Editing an antibody against N-(5'-phosphoribosyl)anthranilate isomerase

The surface covered by this antibody was a patch of helices and loops, with a small piece of strand, on N-(5'-phosphoribosyl)anthranilate isomerase from Eubacteriales. It was rich in charged residues, with a few alanines and leucines among them. The binder was an Fv, the paired variable domains of a heavy and a light chain.

Target sequence: MNGNRFRNGSVQAPKVKICGITSEREIEFINELEINYVGFVFAKSRRQVSVHHAVKLRKALRGDIMAVGVFTEADPSEINKVAEICGIDIIQLHCSGDTGQGQFSLPVWKAVRVKDNKEELIKALDGPYDAFVLDTYVKDKTGGTGVAFNWHLARGLSEERKIVLAGGLTADNVAEAIRIVRPQVVDVSTGVEGTCGKDEKKVKAFLHAARHI

Starting design: VH: EVQLQESGPSLVKPSQTLSLTCSVTGDDIVVYFWSWIRKFPGNKLEYMGYISYDENSYYHPSLKSRISITRDTSKNQYYLQLNSVTTEDTATYYCASAAGYVWGAGTTVTVSS VL: DIVLTQSPATLSVTPGDSVSLSCRASQSANTPIHWYQQKSHESPRLLIKYASRRASGIPSRFSGSGSGTDFTLSINSVETEDFGMYFCQQFYKRLFTFGGGTKLEIK

Computed backbone of the complex, before any changes:
């Protein structure tokens, strides 16, 4: 029984991931909250962290919070090396092809960009991955629209696959997303950001919404 | 601002169950994990355990067989039950947020016949 | 399991003295040490988080240092309001562990 055991009417909520952590100040308030995963982004983005900085952040992170390393197209041996140095627990992989199961020393979460075709989505949820991160197709890296994908495309998928739901989540929409998708994990980044990285009040509002479904 | 308040008996007889309530105001109990901590007469602190948002509880191994931490989200409260108490359980009991960044005022419980 | 050993058990000082309190972990846990103060008739309060960062509202005479297994709380020029118990704390394997405490008392 490894999927979400609860349906509508249950008090059991999905686990929560806060992605794109870049500062010790963010780690400090995360340590006070009931957060399950933290994402460190090694790929090029405005939230990218260096290996050296990630090591410092990981050491400050509460020991029961799992560190997810977010990578794009890179040599698996380089990814494994960064993950070992930084104390990463899970590799989240954003690549266009299959990399192959035996090349990684850690569990792998495969990112899947959700368009508008359920058959393509179901087919993309294949391969030797420990979870699938469903993310909205993003043209604009500034995140200008905040539009989530049609969650009804992902209805029922969590019954046979571990689903990490991402893409445009906020405190205002996460309860609806959970009710439709029933993911094991919800993953938020920009939806809980303020002017200087992650905003504690927005993170708390997100947790409240995700846990009162 | 989060505030915590313990309530329950001040005197419990040996072999009985100690039951305490922590009432939380100023924040929702589902966003933090919540702890019970006690201070013995010799000024020693013991972390007893905590309850997670999903109602899973985690206990100090020495107490595992006789401790229970539960919650009621509709009342924004969480609870301690400690079974089969002895005089060695005489302590001041605190509820606390997470690691202990916010503490209740504490309630002194004496276990005596 | 982690055992936190604080020394000395009691430290008798005159106001104005500068003091250091020791906390030694039985093994490195890769997690930070926090320091708490408990005055008579009060609940514990957080003084220092992450070995060296003062909590909000804590006077600058309190400072923390150390890493690995050896940690120190320093109080420059002890004031009469500083007397009481001091505890170190560390999170390990889903539980928090407290040190045995140091009592700071007037000489």
């Amino acid at each position: 029984m490894n999927g979400n055991r609860f349906r509508n009417g249950s008090v059991q909520a999905p686990k929560v991931k806060i992605c794109g952590i870049t500062s010790e100040r963010e780690i400090e308030f995360i340590n006070e909250l009931e957060i399950n995963y933290v994402g460190f982004v090694f790929a090029k983005s405005r939230r990218q962290v260096s290996v050296h900085h990630a090591v410092k952040l990981r050491k400050a992170l509460r020991g029961d919070i799992m560190a997810v390393g977010v990578f794009t197209e890179a040599d698996p041996s380089e990814i494994n090396k960064v993950a070992e140095i930084c104390g990463i627990d899970i590799i989240q992989l954003h690549c266009s092809g299959d990399t192959g199961q035996g090349q990684f020393s850690l569990p792998v979460w495969k990112a899947v960009r959700v368009k508008d075709n359920k058959e393509e989505l179901i087919k993309a949820l294949d391969g030797p991955y420990d979870a699938f991160v469903l993310d909205t197709y993003v043209k604009d890296k500034t995140g200008g629209t905040g539009v989530a994908f049609n969650w009804h495309l992902a209805r029922g998928l969590s019954e046979e696959r571990k689903i990490v739901l991402a893409g445009g989540l906020t405190a205002d929409n996460v309860a609806e997303a959970i009710r439709i998708v029933r993911p094991q994990v919800v993953d938020v980044s920009t939806g809980v950001e303020g002017t200087c990285g992650k905003d504690e009040k927005k993170v708390k509002a997100f947790l409240h919404a995700a846990r009162h479904i | 601002e989060v505030q915590l308040q313990e309530s329950g008996p001040s005197l419990v007889k040996p072999s009985q169950t100690l039951s305490l309530t922590c009432s939380v105001t100023g924040d929702d109990i589902v966003v933090y994990f919540w702890s019970w901590i006690r201070k013995f007469p010799g000024n020693k602190l013991e972390y007893m355990g905590y309850i997670s948002y999903d109602e899973n509880s985690y206990y100090h191994p020495s107490l595992k067989s006789r401790i229970s931490i539960t919650r009621d989200t509709s009342k924004n409260q969480y609870y301690l039950q400690l079974n089969s108490v002895t005089t060695e359980d005489t302590a001041t009991y605190y509820c606390a947020s997470a690691a202990g960044y916010v503490w209740g005022a504490g309630t002194t419980v004496t276990v005596s016949s | 399991d982690i055992v936190l050993t604080q020394s000395p058990a009691t430290l008798s000082v005159t106001p104005g003295d500068s003091v250091s309190l020791s906390c030694r972990a039985s093994q490195s846990a890769n997690t930070p040490i926090h320091w708490y103060q408990q005055k008579s008739h009060e609940s514990p309060r957080l003084l220092i988080k992450y070995a060296s960062r003062r909590a909000s509202g804590i006077p600058s005479r309190f400072s923390g240092s150390g890493s690995g297994t050896d940690f120190t709380l320093s109080i420059n020029s002890v004031e009469t309001e500083d007397f009481g118990m001091y505890f170190c704390q560390q999170f390990y394997k889903r539980l928090f562990t407290f040190g045995g405490g140091t009592k700071l008392e007037i000489k």

Residues are numbered sequentially along each chain, not by an antibody scheme. Every structure and every gain or loss in binding was computed, and none was checked by experiment. Each candidate was made from the best design so far, called the reference. The first reference was the starting design, which the model could not place on the target with confidence.

The first candidate carried heavy F33E, and from what the model said, it likely diminished binding. An aromatic ring in CDR-H1, the first heavy-chain binding loop, became a negative charge. Neither version had a reliable pose, so no contact could explain the loss.

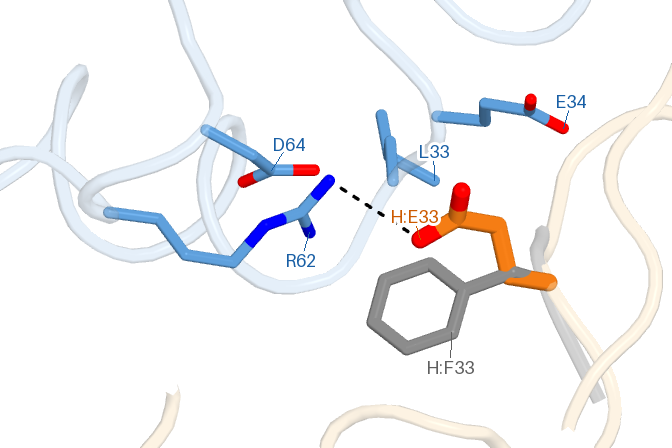
Heavy F33E is shown with target L33, E34, R62 and D64, with the old side chain gray, the new one orange and the target residues blue. Here and below, any dashes link polar atoms that lie close in one sampled model; the text follows the consensus of the predictions, so the two can differ.

The next candidate combined heavy F33D with light F91K, and for this binder the pair was predicted to hinder binding. Rings in CDR-H1 and CDR-L3 both gave way to charges. The pose stayed uncertain, and neither edit could be blamed separately.

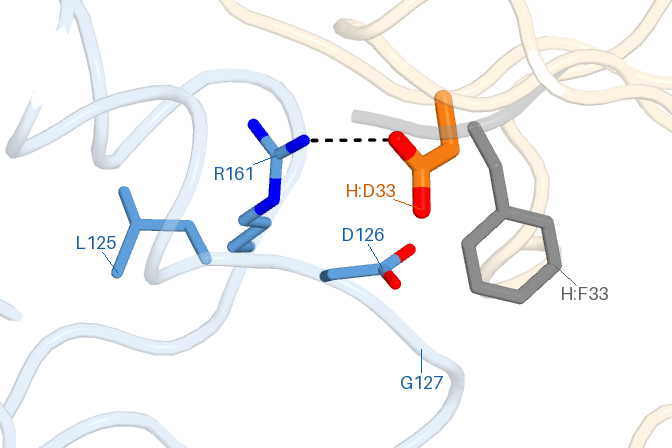
Heavy F33D is shown with target L125, D126, G127 and R161, with the old binder laid onto the new pose.

Taken alone, the heavy V31D variant was expected to bind less tightly than the reference. It exchanged a small hydrophobic side chain in CDR-H1 for an acid, again without a dependable structure to interpret.

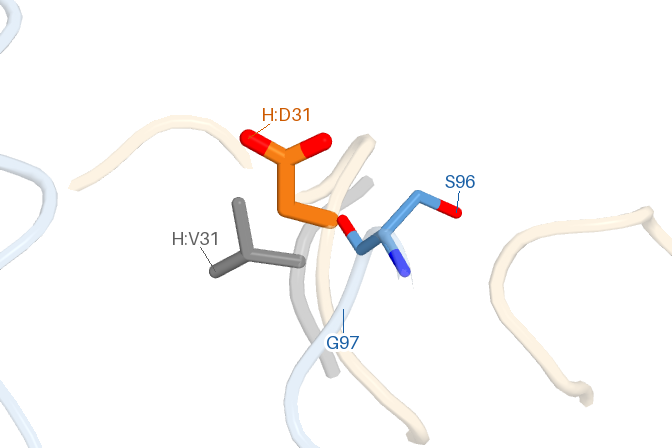
Heavy V31D is shown with target S96 and G97, with the old binder laid onto the new pose.

Heavy V31W and heavy Y53Q came together, and according to the model they likely weakened binding. One added a bulky ring to CDR-H1 while the other removed a ring from CDR-H2. The placement remained unsettled, and the cost could have come from either.

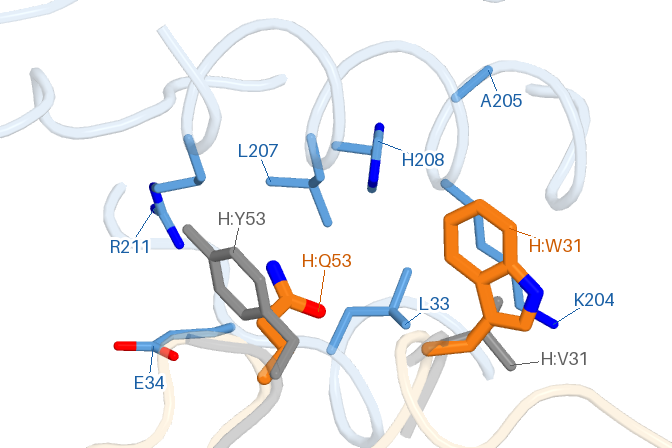
Heavy V31W and Y53Q are shown with target residues including L33, E34, L207 and R211, with the old binder laid onto the new pose.

For this binder, heavy D54P was computed to hinder binding. Proline removes the charge and restricts the backbone, either of which could have mattered in CDR-H2, but there were no trustworthy contacts to consult.

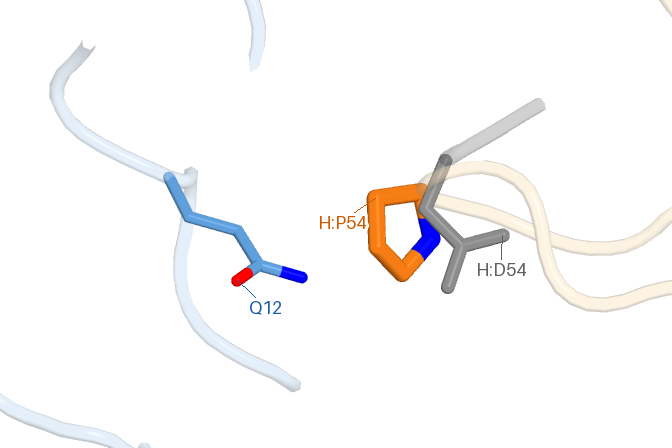
Heavy D54P is shown with target Q12.

On its own, the light R94N variant was predicted to bind about as tightly as the reference. Removing this positive charge from CDR-L3 left the pose unresolved, and the starting design remained the reference.

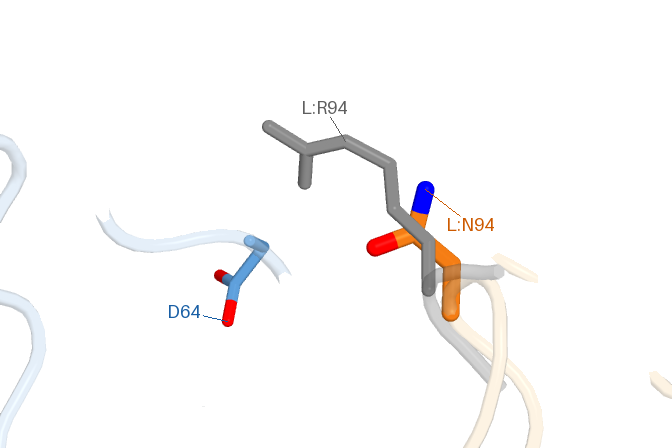
Light R94N is shown with target D64.

From what the model said, heavy Y53F likely enhanced binding. With tyrosine at this CDR-H2 position there had been no reliable pose, whereas phenylalanine gave one, with its ring resting against target A13 and R211. The two side chains differ only by a hydroxyl group. A plausible reading is that a plain ring suited the alanine methyl and the hydrocarbon stretch of the arginine, where a hydroxyl could be costly to bury. This candidate became the reference.

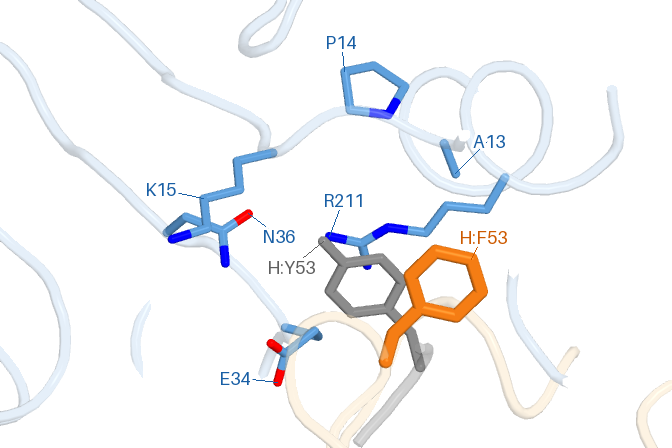
Heavy Y53F is shown with target A13, P14, K15, E34, N36 and R211.

In this binder, heavy D54N was predicted to hinder binding severely. The aspartate had lain close to target E34, so removing its negative charge might have seemed helpful, yet with asparagine the model could no longer place the antibody reliably. The contacts did not explain this. Since proline had also fared worse here, aspartate may have supported the shape of CDR-H2. It stayed in the reference.

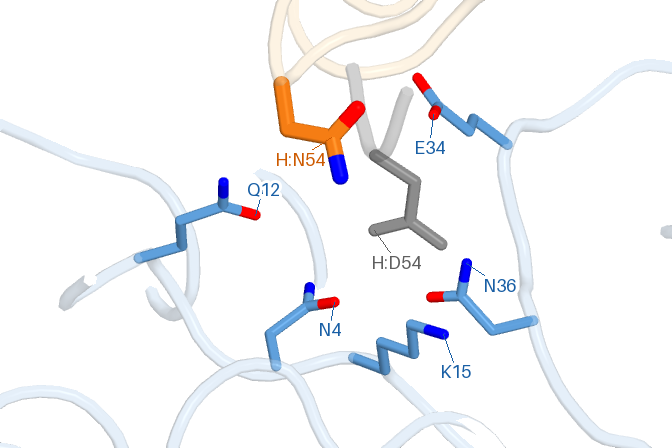
Heavy D54N is shown with target N4, Q12, K15, E34 and N36.

Taken alone, the light P32N variant was expected to bind far more tightly than the reference. Proline in CDR-L1 had only grazed target K59 and A60, while asparagine made a hydrogen bond to the backbone of A60. Elsewhere, light T31 gained a hydrogen bond to the backbone of target K59, light Y50 packed against target A60, and heavy F53 reached target E34. Heavy D54 no longer sat near the like charge of E34, though light F91 lost its contact with target D64. An amide can donate hydrogen bonds that proline cannot, and this probably helped seat both chains. The edit was carried forward.

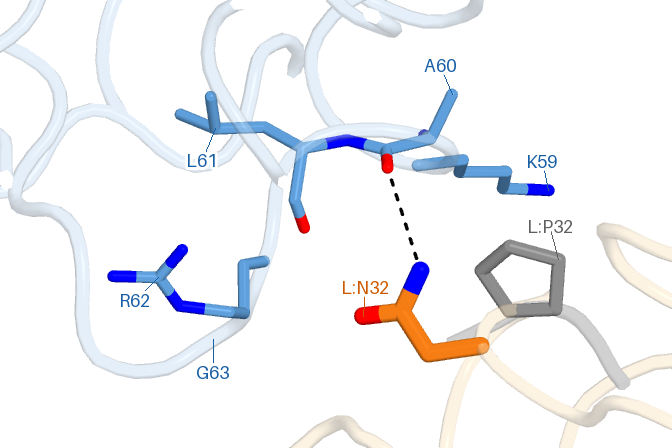
Light P32N is shown with target K59, A60, L61, R62 and G63.

By the model's account, light N32D likely diminished binding. The hydrogen bond to target A60 disappeared, and the aspartate only brushed the stretch from K59 to G63. Aspartate has nearly the shape of asparagine but lacks its donor group, which suggested that the target's backbone carbonyls needed a donor here. The reference kept asparagine.

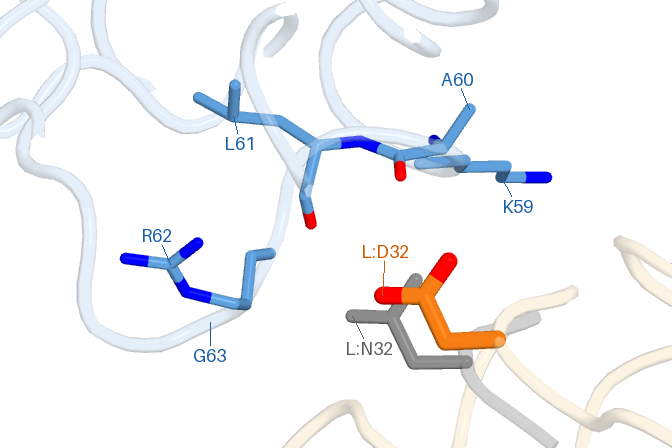
Light N32D is shown with the target stretch from K59 to G63.

For this binder, light N32Q was predicted to hinder binding. Glutamine kept the amide and bonded to the backbone of target K59 and L61 as well as A60. However, light N30 and T31 lost their contacts with target K59, and heavy D54 again lay near target E34. The longer side chain seemed to make its extra bonds at the expense of the surrounding fit, and the edit was dropped.

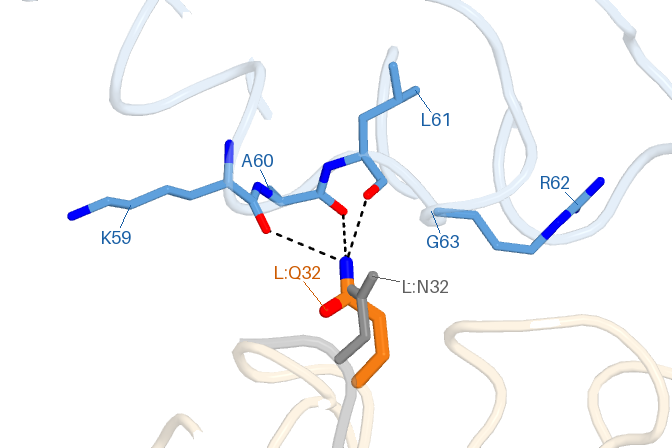
Light N32Q is shown with target K59, A60, L61, R62 and G63.

By itself, the heavy F33G variant was computed to bind more tightly than the reference. Phenylalanine had packed against target E34 and R62, whereas glycine scarcely reached E34, and heavy F53 gained a contact with target N36. Removing the ring perhaps let the neighbouring loops settle better. The acids tried here earlier had removed it too, but in this pose they would have put a negative charge near E34. That comparison was tentative, because they had been tested in the starting design. Glycine was carried forward.

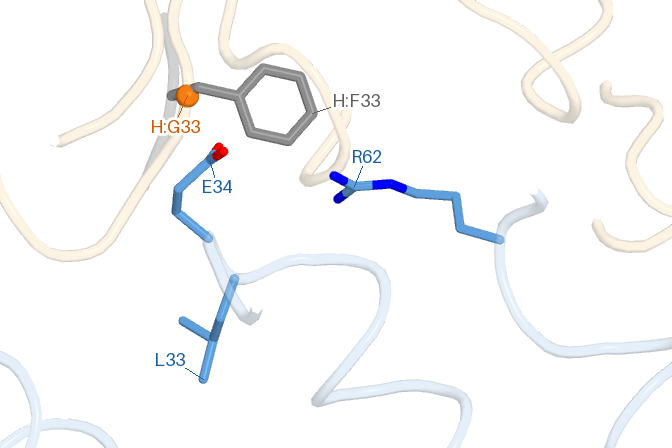
Heavy F33G is shown with target L33, E34 and R62.

The next candidate paired light T31E with light Y50R, and from what the model said, they likely enhanced binding. In CDR-L2, tyrosine had packed against target E28 and A60 and hydrogen-bonded to target N31. Arginine kept the A60 contact and formed salt bridges with target E24 and E28. In CDR-L1, threonine had bonded to the backbone of target K59. Glutamate made a backbone-to-backbone bond with K59 and packed against it, but also brought a like charge near target E24.

Other contacts shifted too. Light N32 traded its hydrogen bond to target A60 for one to the backbone of L61 and leaned on R62, while light F96 met target D64. Heavy V31 lost contact with target L33, and light Y92 lost a backbone bond with target G63. The salt bridges offered an attractive explanation, but neither edit was tested alone, so the credit belonged to the pair. Both entered the reference.

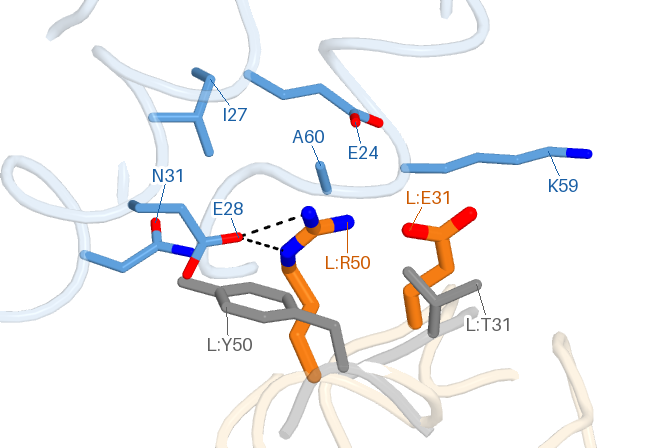
Light T31E and Y50R are shown with target E24, I27, E28, N31, K59 and A60.

For this binder, light F91Y was predicted to be binding-neutral. Either ring at this CDR-L3 position lay against target R62, and the added hydroxyl apparently found nothing useful to do. The reference kept phenylalanine.

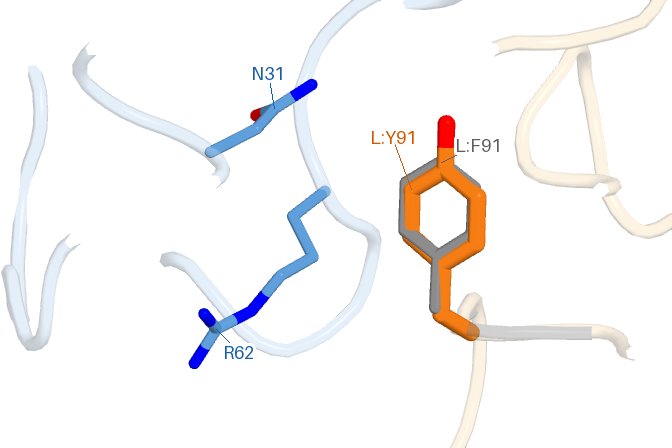
Light F91Y is shown with target N31 and R62.

Taken alone, the heavy V31I variant was expected to bind about as tightly as the reference. Both residues made a backbone-to-backbone hydrogen bond with target E34 and touched L207, and isoleucine also reached target K204 and H208. The extra contact brought no evident benefit, suggesting that a modest hydrophobic side chain was already enough. Valine stayed.

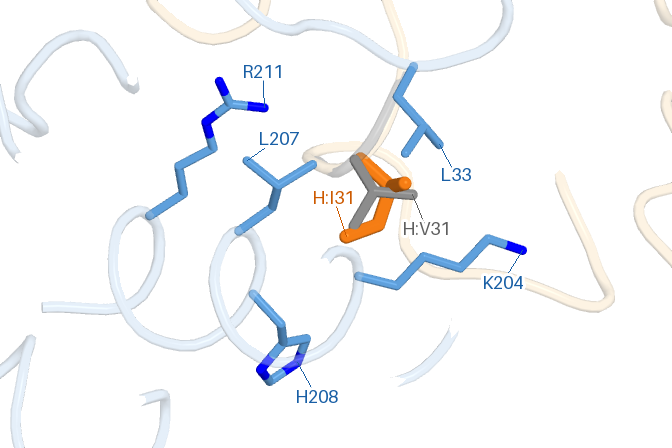
Heavy V31I is shown with target L33, K204, L207, H208 and R211.

The best design overall therefore carried heavy F33G and Y53F with light T31E, P32N and Y50R. It was predicted to bind far better than the start, and its interface was modelled with confidence.

Final design: VH: EVQLQESGPSLVKPSQTLSLTCSVTGDDIVVYGWSWIRKFPGNKLEYMGYISFDENSYYHPSLKSRISITRDTSKNQYYLQLNSVTTEDTATYYCASAAGYVWGAGTTVTVSS VL: DIVLTQSPATLSVTPGDSVSLSCRASQSANENIHWYQQKSHESPRLLIKRASRRASGIPSRFSGSGSGTDFTLSINSVETEDFGMYFCQQFYKRLFTFGGGTKLEIK

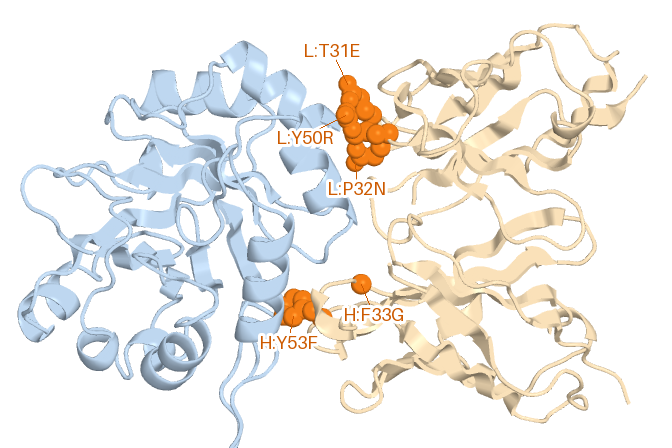
The whole final complex is shown with the target pale blue, the binder pale orange and the side chains that differ from the start as orange spheres.

On the heavy chain, the predictions favored a plain aromatic ring at position 53, lying against target A13, P14, K15, E34 and R211. They also favored glycine at heavy 33, aspartate at heavy 54, and valine or isoleucine at heavy 31. On the light chain, they favored a short amide at position 32, which in the final model bonded to the backbone of target L61 and G63. Arginine at light 50, facing target E24 and E28, was favored together with glutamate at light 31, and either phenylalanine or tyrosine served at light 91. The final model also held salt bridges from heavy D27 to target K204, light R53 to target E28, and light R94 to target E34 and D64, though none was tested in that pose.

The predictions argued against acids at heavy 31 and 33, against proline or asparagine at heavy 54, and against a side chain at light 32 that lacked a donor or reached too far. Overall they favored side chains that fitted this polar surface without disturbing their neighbours, even when a larger one made more contacts of its own.